# Designing a nanobody against a KTSC domain-containing protein

The target is a KTSC domain-containing protein from Flavobacteriales.

Target sequence: MNKEKFISKIQSGQACHYIYDENEQNENTGIVKVWLYNDEIILTWEECPKGLQYDESSYSKDEVHNFSSFEELDNFFNDNSIFYINFKS

Starting nanobody, numbered sequentially like the target: QVQLVESGGGLVQPGRSLRLSCAASGYTLSLHITAWYRQAPGKQRELVASIPDRRYPKYADSVKGRFTISRDNGKNTVYLQMNSLKPEDTAVYYCNVNGNEYWGQGTQVTVSS

Modelled complex:
Amino acid sequence: MNKEKFISKIQSGQACHYIYDENEQNENTGIVKVWLYNDEIILTWEECPKGLQYDESSYSKDEVHNFSSFEELDNFFNDNSIFYINFKS
Amino acid sequence: QVQLVESGGGLVQPGRSLRLSCAASGYTLSLHITAWYRQAPGKQRELVASIPDRRYPKYADSVKGRFTISRDNGKNTVYLQMNSLKPEDTAVYYCNVNGNEYWGQGTQVTVSS
Repeated sequence: MNKEKFISKIQSGQACHYIYDENEQNENTGIVKVWLYNDEIILTWEECPKGLQYDESSYSKDEVHNFSSFEELDNFFNDNSIFYINFKS
Repeated sequence: QVQLVESGGGLVQPGRSLRLSCAASGYTLSLHITAWYRQAPGKQRELVASIPDRRYPKYADSVKGRFTISRDNGKNTVYLQMNSLKPEDTAVYYCNVNGNEYWGQGTQVTVSS
């Protein structure tokens, strides 16, 4: 979705997610999830080897990030090459 | 192929409890957003509860304090514990993964004296 639609979805209390089930060249799958909780923007980023999603001990990423503004979130997206177009709600 | 199977619905009296289950196959719920929706006859489908992460369950105002969503990663199953049921909770309850991507067939909950 575009950035404006993404922000609107989050402000309405919906979660947005980006799932990357990468091609055969990548052995990992992951998800970035974003939502509002108690007036903070919560981002979780989980990544694991394909087929091991049920096993949290296998995760190569298991991160929680909190932001107080969409500007801070936007900076995080830019720093990590995360794009609004890849998100669904 | 992804399949979601809801179960645990039924006919109960007001004030009673039910526990709904959503079992997934071909899809691992632990990484994904799972939600319960409900649809009463003649009404639009509405969000009841969601669990975008095990640490952050979310609820519609109409069910807060009565319903609890939880996930069991070992069983690849999401639950909805429904306490203090009211006639207004009568609906078909649907499990959903990642918004509109995957839906179950639904389980009927009827709360009637």

All structures and rankings here come from computation, so they describe predicted binding and no measured affinity.

## CDR1, CDR2 and CDR3

How does the nanobody fare with valine in place of Tyr56 in CDR2 and histidine in place of Asn100 in CDR3?

Prediction: The mutant ranks worse than the starting design, our first reference. Neither can be placed reliably on the target, so contacts offer no explanation.

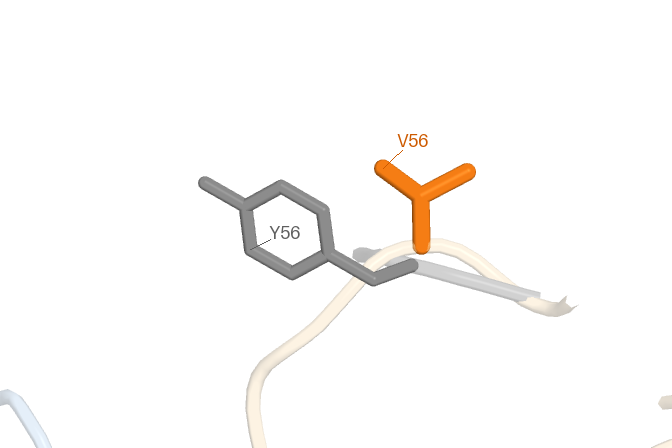
Valine in place of binder Tyr56, with the old binder laid onto the new pose and no target residue near enough to draw; close-ups show old side chains gray, new ones orange and target residues blue. In every panel, a dashed line is a polar contact in that particular model; some don't hold up in repeat predictions, and the text doesn't count them.

What about glycine in place of Leu31 and valine in place of Ile33, both in CDR1?

Prediction: Predicted binding is reduced. Both swaps remove hydrophobic bulk, but with the binding position still uncertain, no particular contact can be blamed.

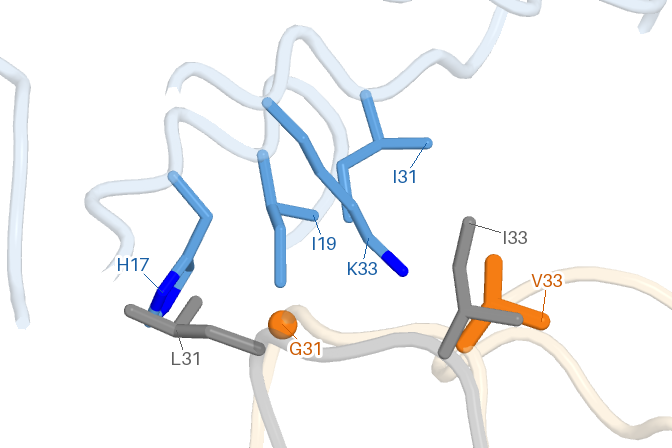
Binder Gly31 and Val33 with target His17, Ile19, Ile31 and Lys33, the old binder laid onto the new pose.

What follows from aspartate in place of Ser30 in CDR1 and valine in place of Asn100?

Prediction: This pair ranks worse, again with no dependable structure to interpret. The starting design remains the reference.

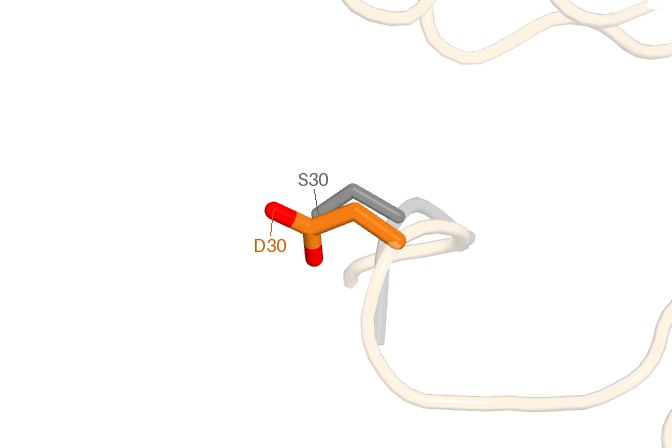
Aspartate in place of binder Ser30, the old binder laid onto the new pose, with no target residue near enough to draw.

## The CDR2 loop

What happens with alanine in place of Pro52 and phenylalanine in place of Tyr56?

Prediction: The mutant ranks far better and becomes the reference. A well-defined complex appears, in which binder Ala52 rests against target Trp35 and makes a backbone hydrogen bond to target Lys33. Binder Phe56 nestles among the target's Trp35, Tyr37, Ile42 and Val64.

This largely hydrophobic strand surface plausibly suits a ring without a hydroxyl, while alanine frees the backbone from proline's constraints. Neither swap is tested alone, so the credit belongs to the pair.

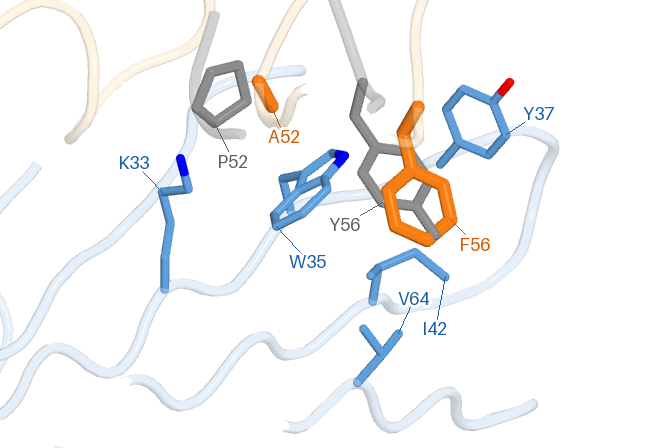
Binder Ala52 and Phe56 with target Lys33, Trp35, Tyr37, Ile42 and Val64.

How does asparagine in place of Arg55 compare?

Prediction: Predicted binding is greatly reduced. In the reference, binder Arg55 forms salt bridges with target Glu46 and Asp62 and lies against target Val64. Short, neutral asparagine cannot supply those bridges, and the complex becomes uncertain.

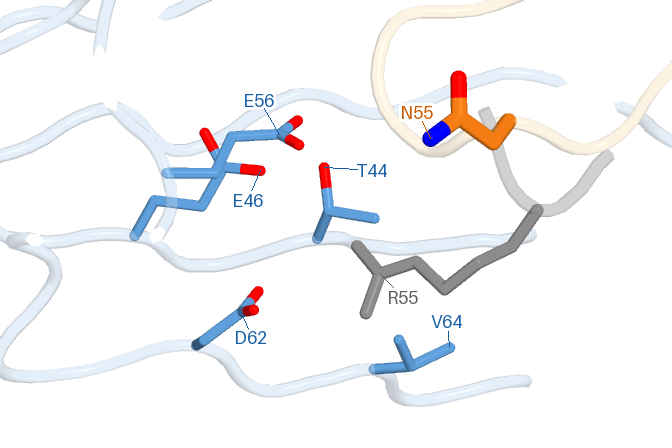
Asparagine in place of binder Arg55, laid onto the reference pose, with target Thr44, Glu46, Glu56, Asp62 and Val64.

And methionine in place of Arg55?

Prediction: It ranks far worse. The nanobody docks differently, with its Met55 against target Gln53 and Tyr54 and the salt bridges gone. Methionine is long and flexible like arginine, which suggests that reach without positive charge is insufficient. Arg55 stays.

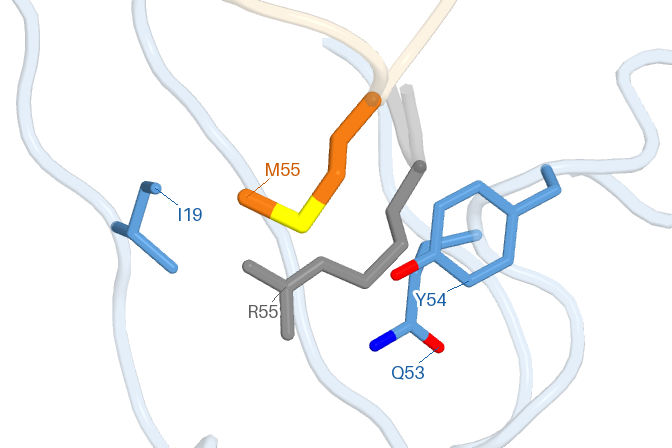
Methionine in place of binder Arg55, the old binder laid onto the new pose, with target Ile19, Gln53 and Tyr54.

## CDR1 and CDR2 across the target's surface

What does glutamine in place of His32, in CDR1, do?

Prediction: The mutant ranks far worse and has no reliable placement. Binder His32 only grazes target Ala15, His17, Lys33 and Ser89, so its contacts do not explain a loss this large.

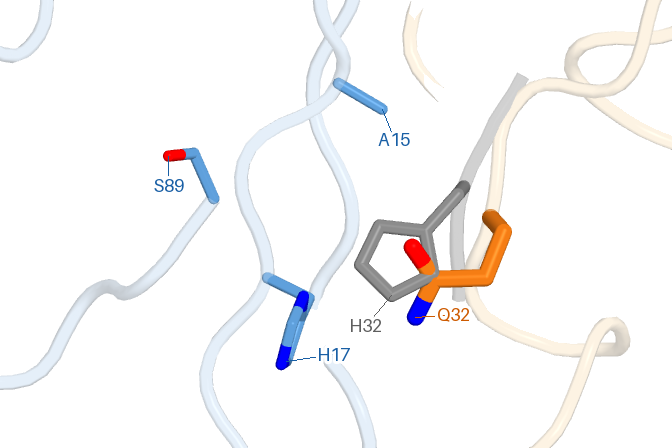
Glutamine in place of binder His32, laid onto the reference pose, with target Ala15, His17 and Ser89.

What comes of tyrosine in place of Ser30 together with threonine in place of Arg55?

Prediction: Predicted binding is sharply reduced. The nanobody shifts, and its Thr55 meets target Gln53 and Tyr54 instead of the acidic residues. Binder Tyr30 has no consistent partner, whereas Ser30 made a backbone hydrogen bond to target Lys33. Losing Arg55 is costly by itself, so this says little about tyrosine.

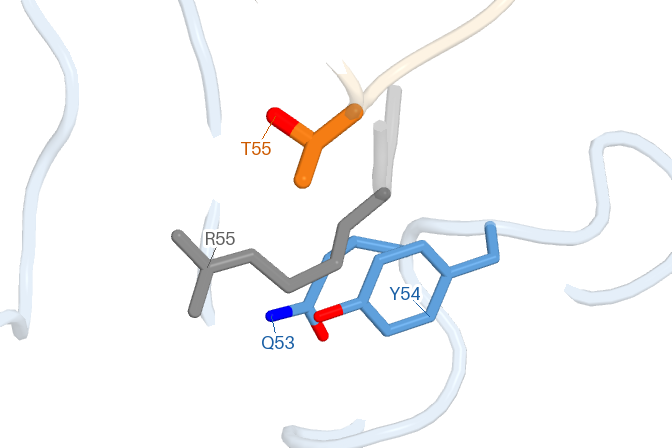
Threonine in place of binder Arg55, the old binder laid onto the new pose, with target Gln53 and Tyr54.

How about tryptophan in place of Leu31 and valine in place of Lys58?

Prediction: This pair ranks far worse, and the model cannot settle on a complex. In the reference, binder Leu31 sits against target His17, Ile19 and Ile31, while binder Lys58 just brushes target Tyr37 and Asn38. Tryptophan may be too bulky for its site, but either swap could be responsible.

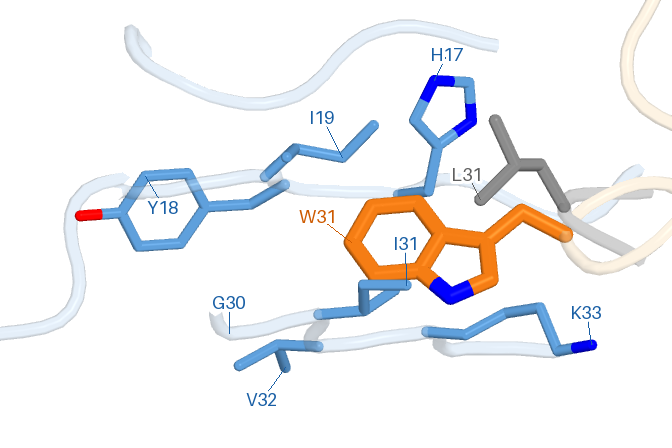
Tryptophan in place of binder Leu31, laid onto the reference pose, with target His17, Ile19, Ile31, Lys33 and their neighbors.

What is the effect of glutamate in place of Phe56 and tyrosine in place of Lys58?

Prediction: Predicted binding is much reduced, with no trustworthy docking. Glutamate puts a charge where the binder's ring met target Trp35, Tyr37, Ile42 and Val64. That mismatch is a likely cause, though removing binder Lys58 may contribute. The reference is still the Ala52 and Phe56 design.

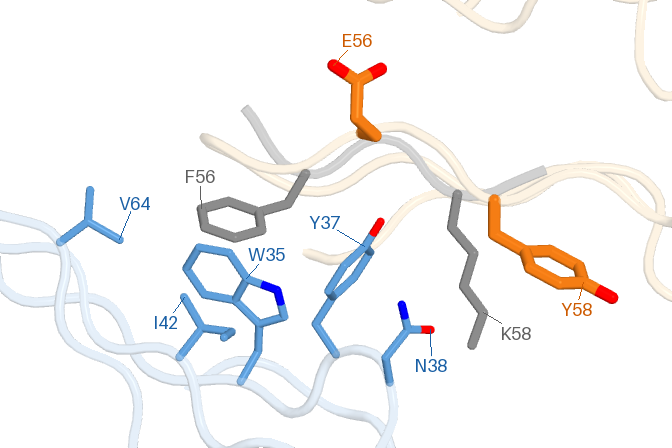
Binder Glu56 and Tyr58 with target Trp35, Tyr37, Asn38, Ile42 and Val64.

Where do phenylalanine in place of Ser30 and isoleucine in place of Pro57 leave the design?

Prediction: It ranks better, and both swaps are carried forward. Binder Phe30 keeps the backbone hydrogen bond to target Lys33 and adds contact with target Ile31, Gln53 and Tyr54. Binder Ile57 preserves proline's backbone hydrogen bond to target Tyr37, which binder Lys58 now leans against.

Meanwhile, binder Leu31 loses target Ile31, and binder Ile33 loses target Gln14. The added aromatic surface may outweigh these losses, but the two swaps cannot be separated.

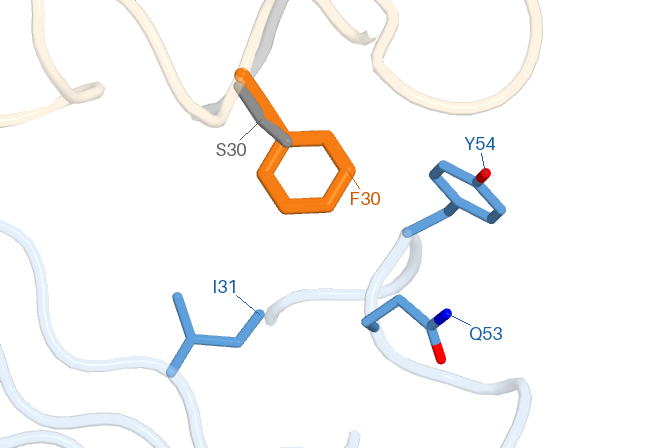
Phenylalanine in place of binder Ser30, with target Ile31, Gln53 and Tyr54.

## CDR1 positions 31 to 34

How does tyrosine in place of Ile33 fare?

Prediction: It ranks far worse. Binder Ile33 fits against target Ala15 and Trp35, whereas tyrosine only skims target Gly13 and Ala15, suggesting a poor fit for the larger ring. Binder Ala52 also loses its hydrogen bond to target Lys33, although binder Lys58 gains one to target Asn38.

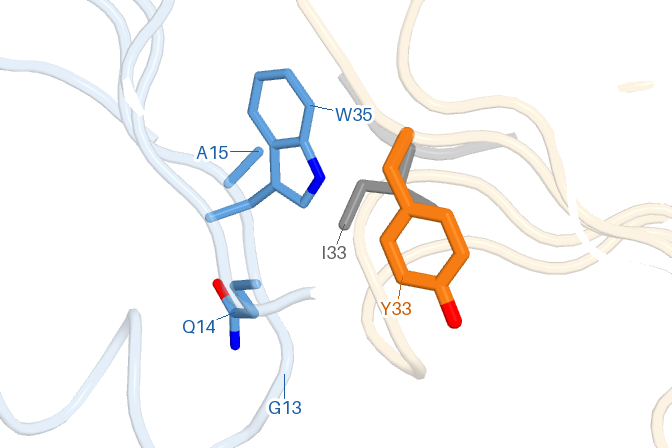
Tyrosine in place of binder Ile33, with target Gly13, Gln14, Ala15 and Trp35.

What about tyrosine in place of Leu31?

Prediction: Predicted binding is improved, making this mutant the reference. Binder Tyr31 retains leucine's contacts with target His17 and Ile19 and also reaches target Ile31, probably covering this patch more fully. Binder Arg54 gains a salt bridge to target Glu46, while the backbone hydrogen bond from binder Ala52 to target Lys33 disappears.

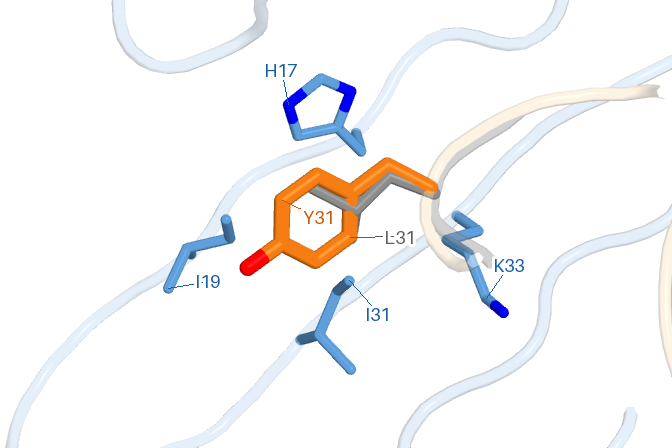
Tyrosine in place of binder Leu31, with target His17, Ile19, Ile31 and Lys33.

What changes with proline in place of Ile33?

Prediction: The mutant ranks worse. Proline keeps target Ala15 but, like tyrosine here, misses target Trp35, and binder Arg54 loses its salt bridge to target Glu56.

There are gains: binder Asp53 pairs with target Lys33, binder Lys58 hydrogen-bonds to target Asn38, and binder Arg71 no longer sits near the like-charged target Lys33. These apparently fail to compensate.

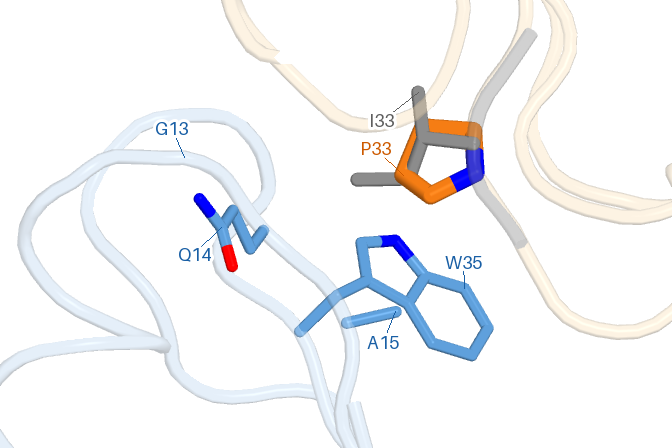
Proline in place of binder Ile33, with target Gly13, Gln14, Ala15 and Trp35.

And proline in place of Ile33 combined with serine in place of Thr34?

Prediction: Predicted binding is reduced relative to the reference. Neither threonine nor serine at binder position 34 engages the target consistently. Proline again misses target Trp35, and binder Ile57 loses its hydrogen bond to target Tyr37. New contacts from binder His32 to target Ser89 and binder Lys58 to target Asn38 do not rescue the design, so Ile33 and Thr34 stay.

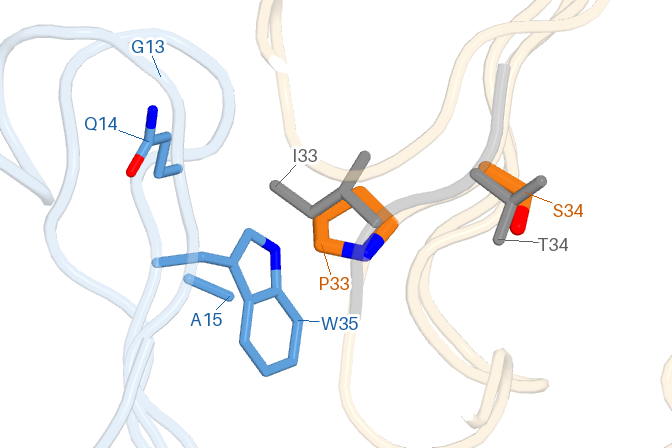
Binder Pro33 and Ser34 with target Gly13, Gln14, Ala15 and Trp35.

## CDR1 with CDR2 positions 53 and 54

What results from leucine in place of Ile33 and valine in place of Asp53?

Prediction: The pair ranks far worse and leaves the docking unresolved. Both original binder residues touch target Trp35. Binder Asp53 also lies near the like-charged target Glu46, so removing its charge might seem helpful. Disturbed packing around the target's tryptophan could override that benefit, but neither swap is isolated.

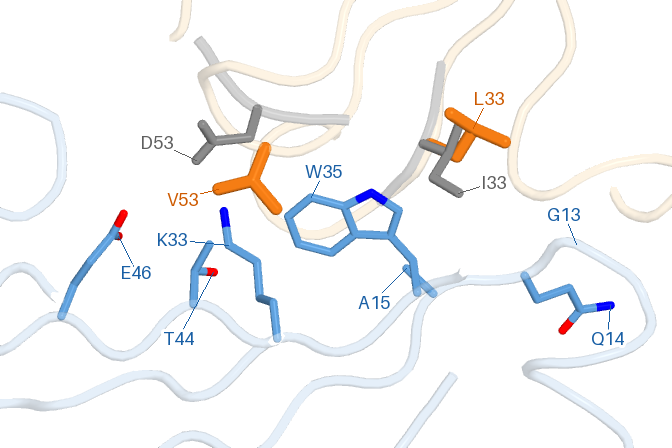
Binder Leu33 and Val53, laid onto the reference pose, with target Ala15, Lys33, Trp35, Glu46 and nearby residues.

How does the design respond to leucine in place of Tyr31 and proline in place of Arg54?

Prediction: It ranks worse, and neither swap is kept. Leucine gives up target Ile31. Proline has no lasting target contact, whereas binder Arg54 formed salt bridges with target Glu46, Glu56 and Asp62. Binder Phe30 loses target Gln53, though binder Ala52 recovers its hydrogen bond to target Lys33. Leucine already ranks below tyrosine here, so proline's share is unclear.

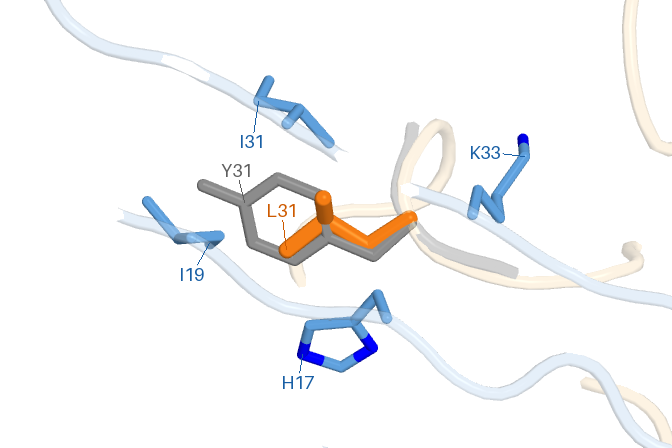
Leucine in place of binder Tyr31, with target His17, Ile19, Ile31 and Lys33.

## The whole interface

The best design carries Phe30, Tyr31, Ala52, Phe56 and Ile57. It ranks far better than the start and has a confidently modelled interface.

Final sequence: QVQLVESGGGLVQPGRSLRLSCAASGYTLFYHITAWYRQAPGKQRELVASIADRRFIKYADSVKGRFTISRDNGKNTVYLQMNSLKPEDTAVYYCNVNGNEYWGQGTQVTVSS

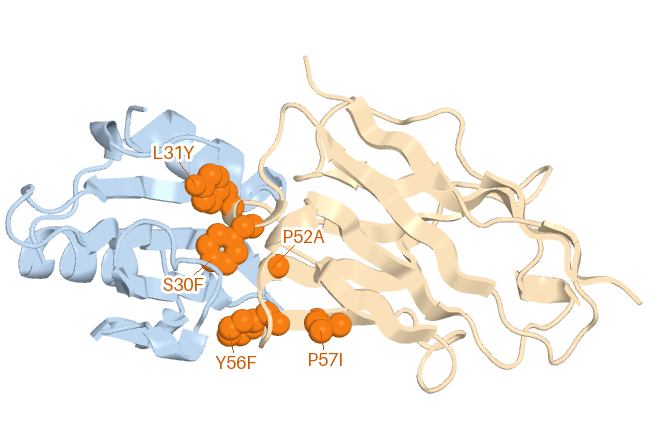
The final complex, with the target pale blue, the binder pale orange and side chains that differ from the start as orange spheres.

The predictions favor a binder that covers the target's hydrophobic strand surface. In CDR2, Phe56 meets target Trp35, Tyr37, Ile42 and Val64, with a small Ala52 also against that tryptophan and the backbone of Ile57 bonded to target Tyr37. In CDR1, they favor branched Ile33 against target Ala15 and Trp35, aromatic Tyr31 over target His17, Ile19 and Ile31, and aromatic Phe30 beside target Gln53 and Tyr54. Support for binder positions 30, 52, 56 and 57 comes from paired swaps.

They also favor long, positive side chains facing the target's acidic residues: binder Arg55 for Glu46 and Asp62 and, less directly tested, binder Arg54, which also reaches Glu56.

On this evidence, avoid neutral replacements for binder Arg55, glutamine in place of His32, and tyrosine or proline in place of Ile33. Glutamate at binder position 56, tryptophan at 31 and replacements for Asp53 or Lys58 also look risky, though each is seen only alongside another swap.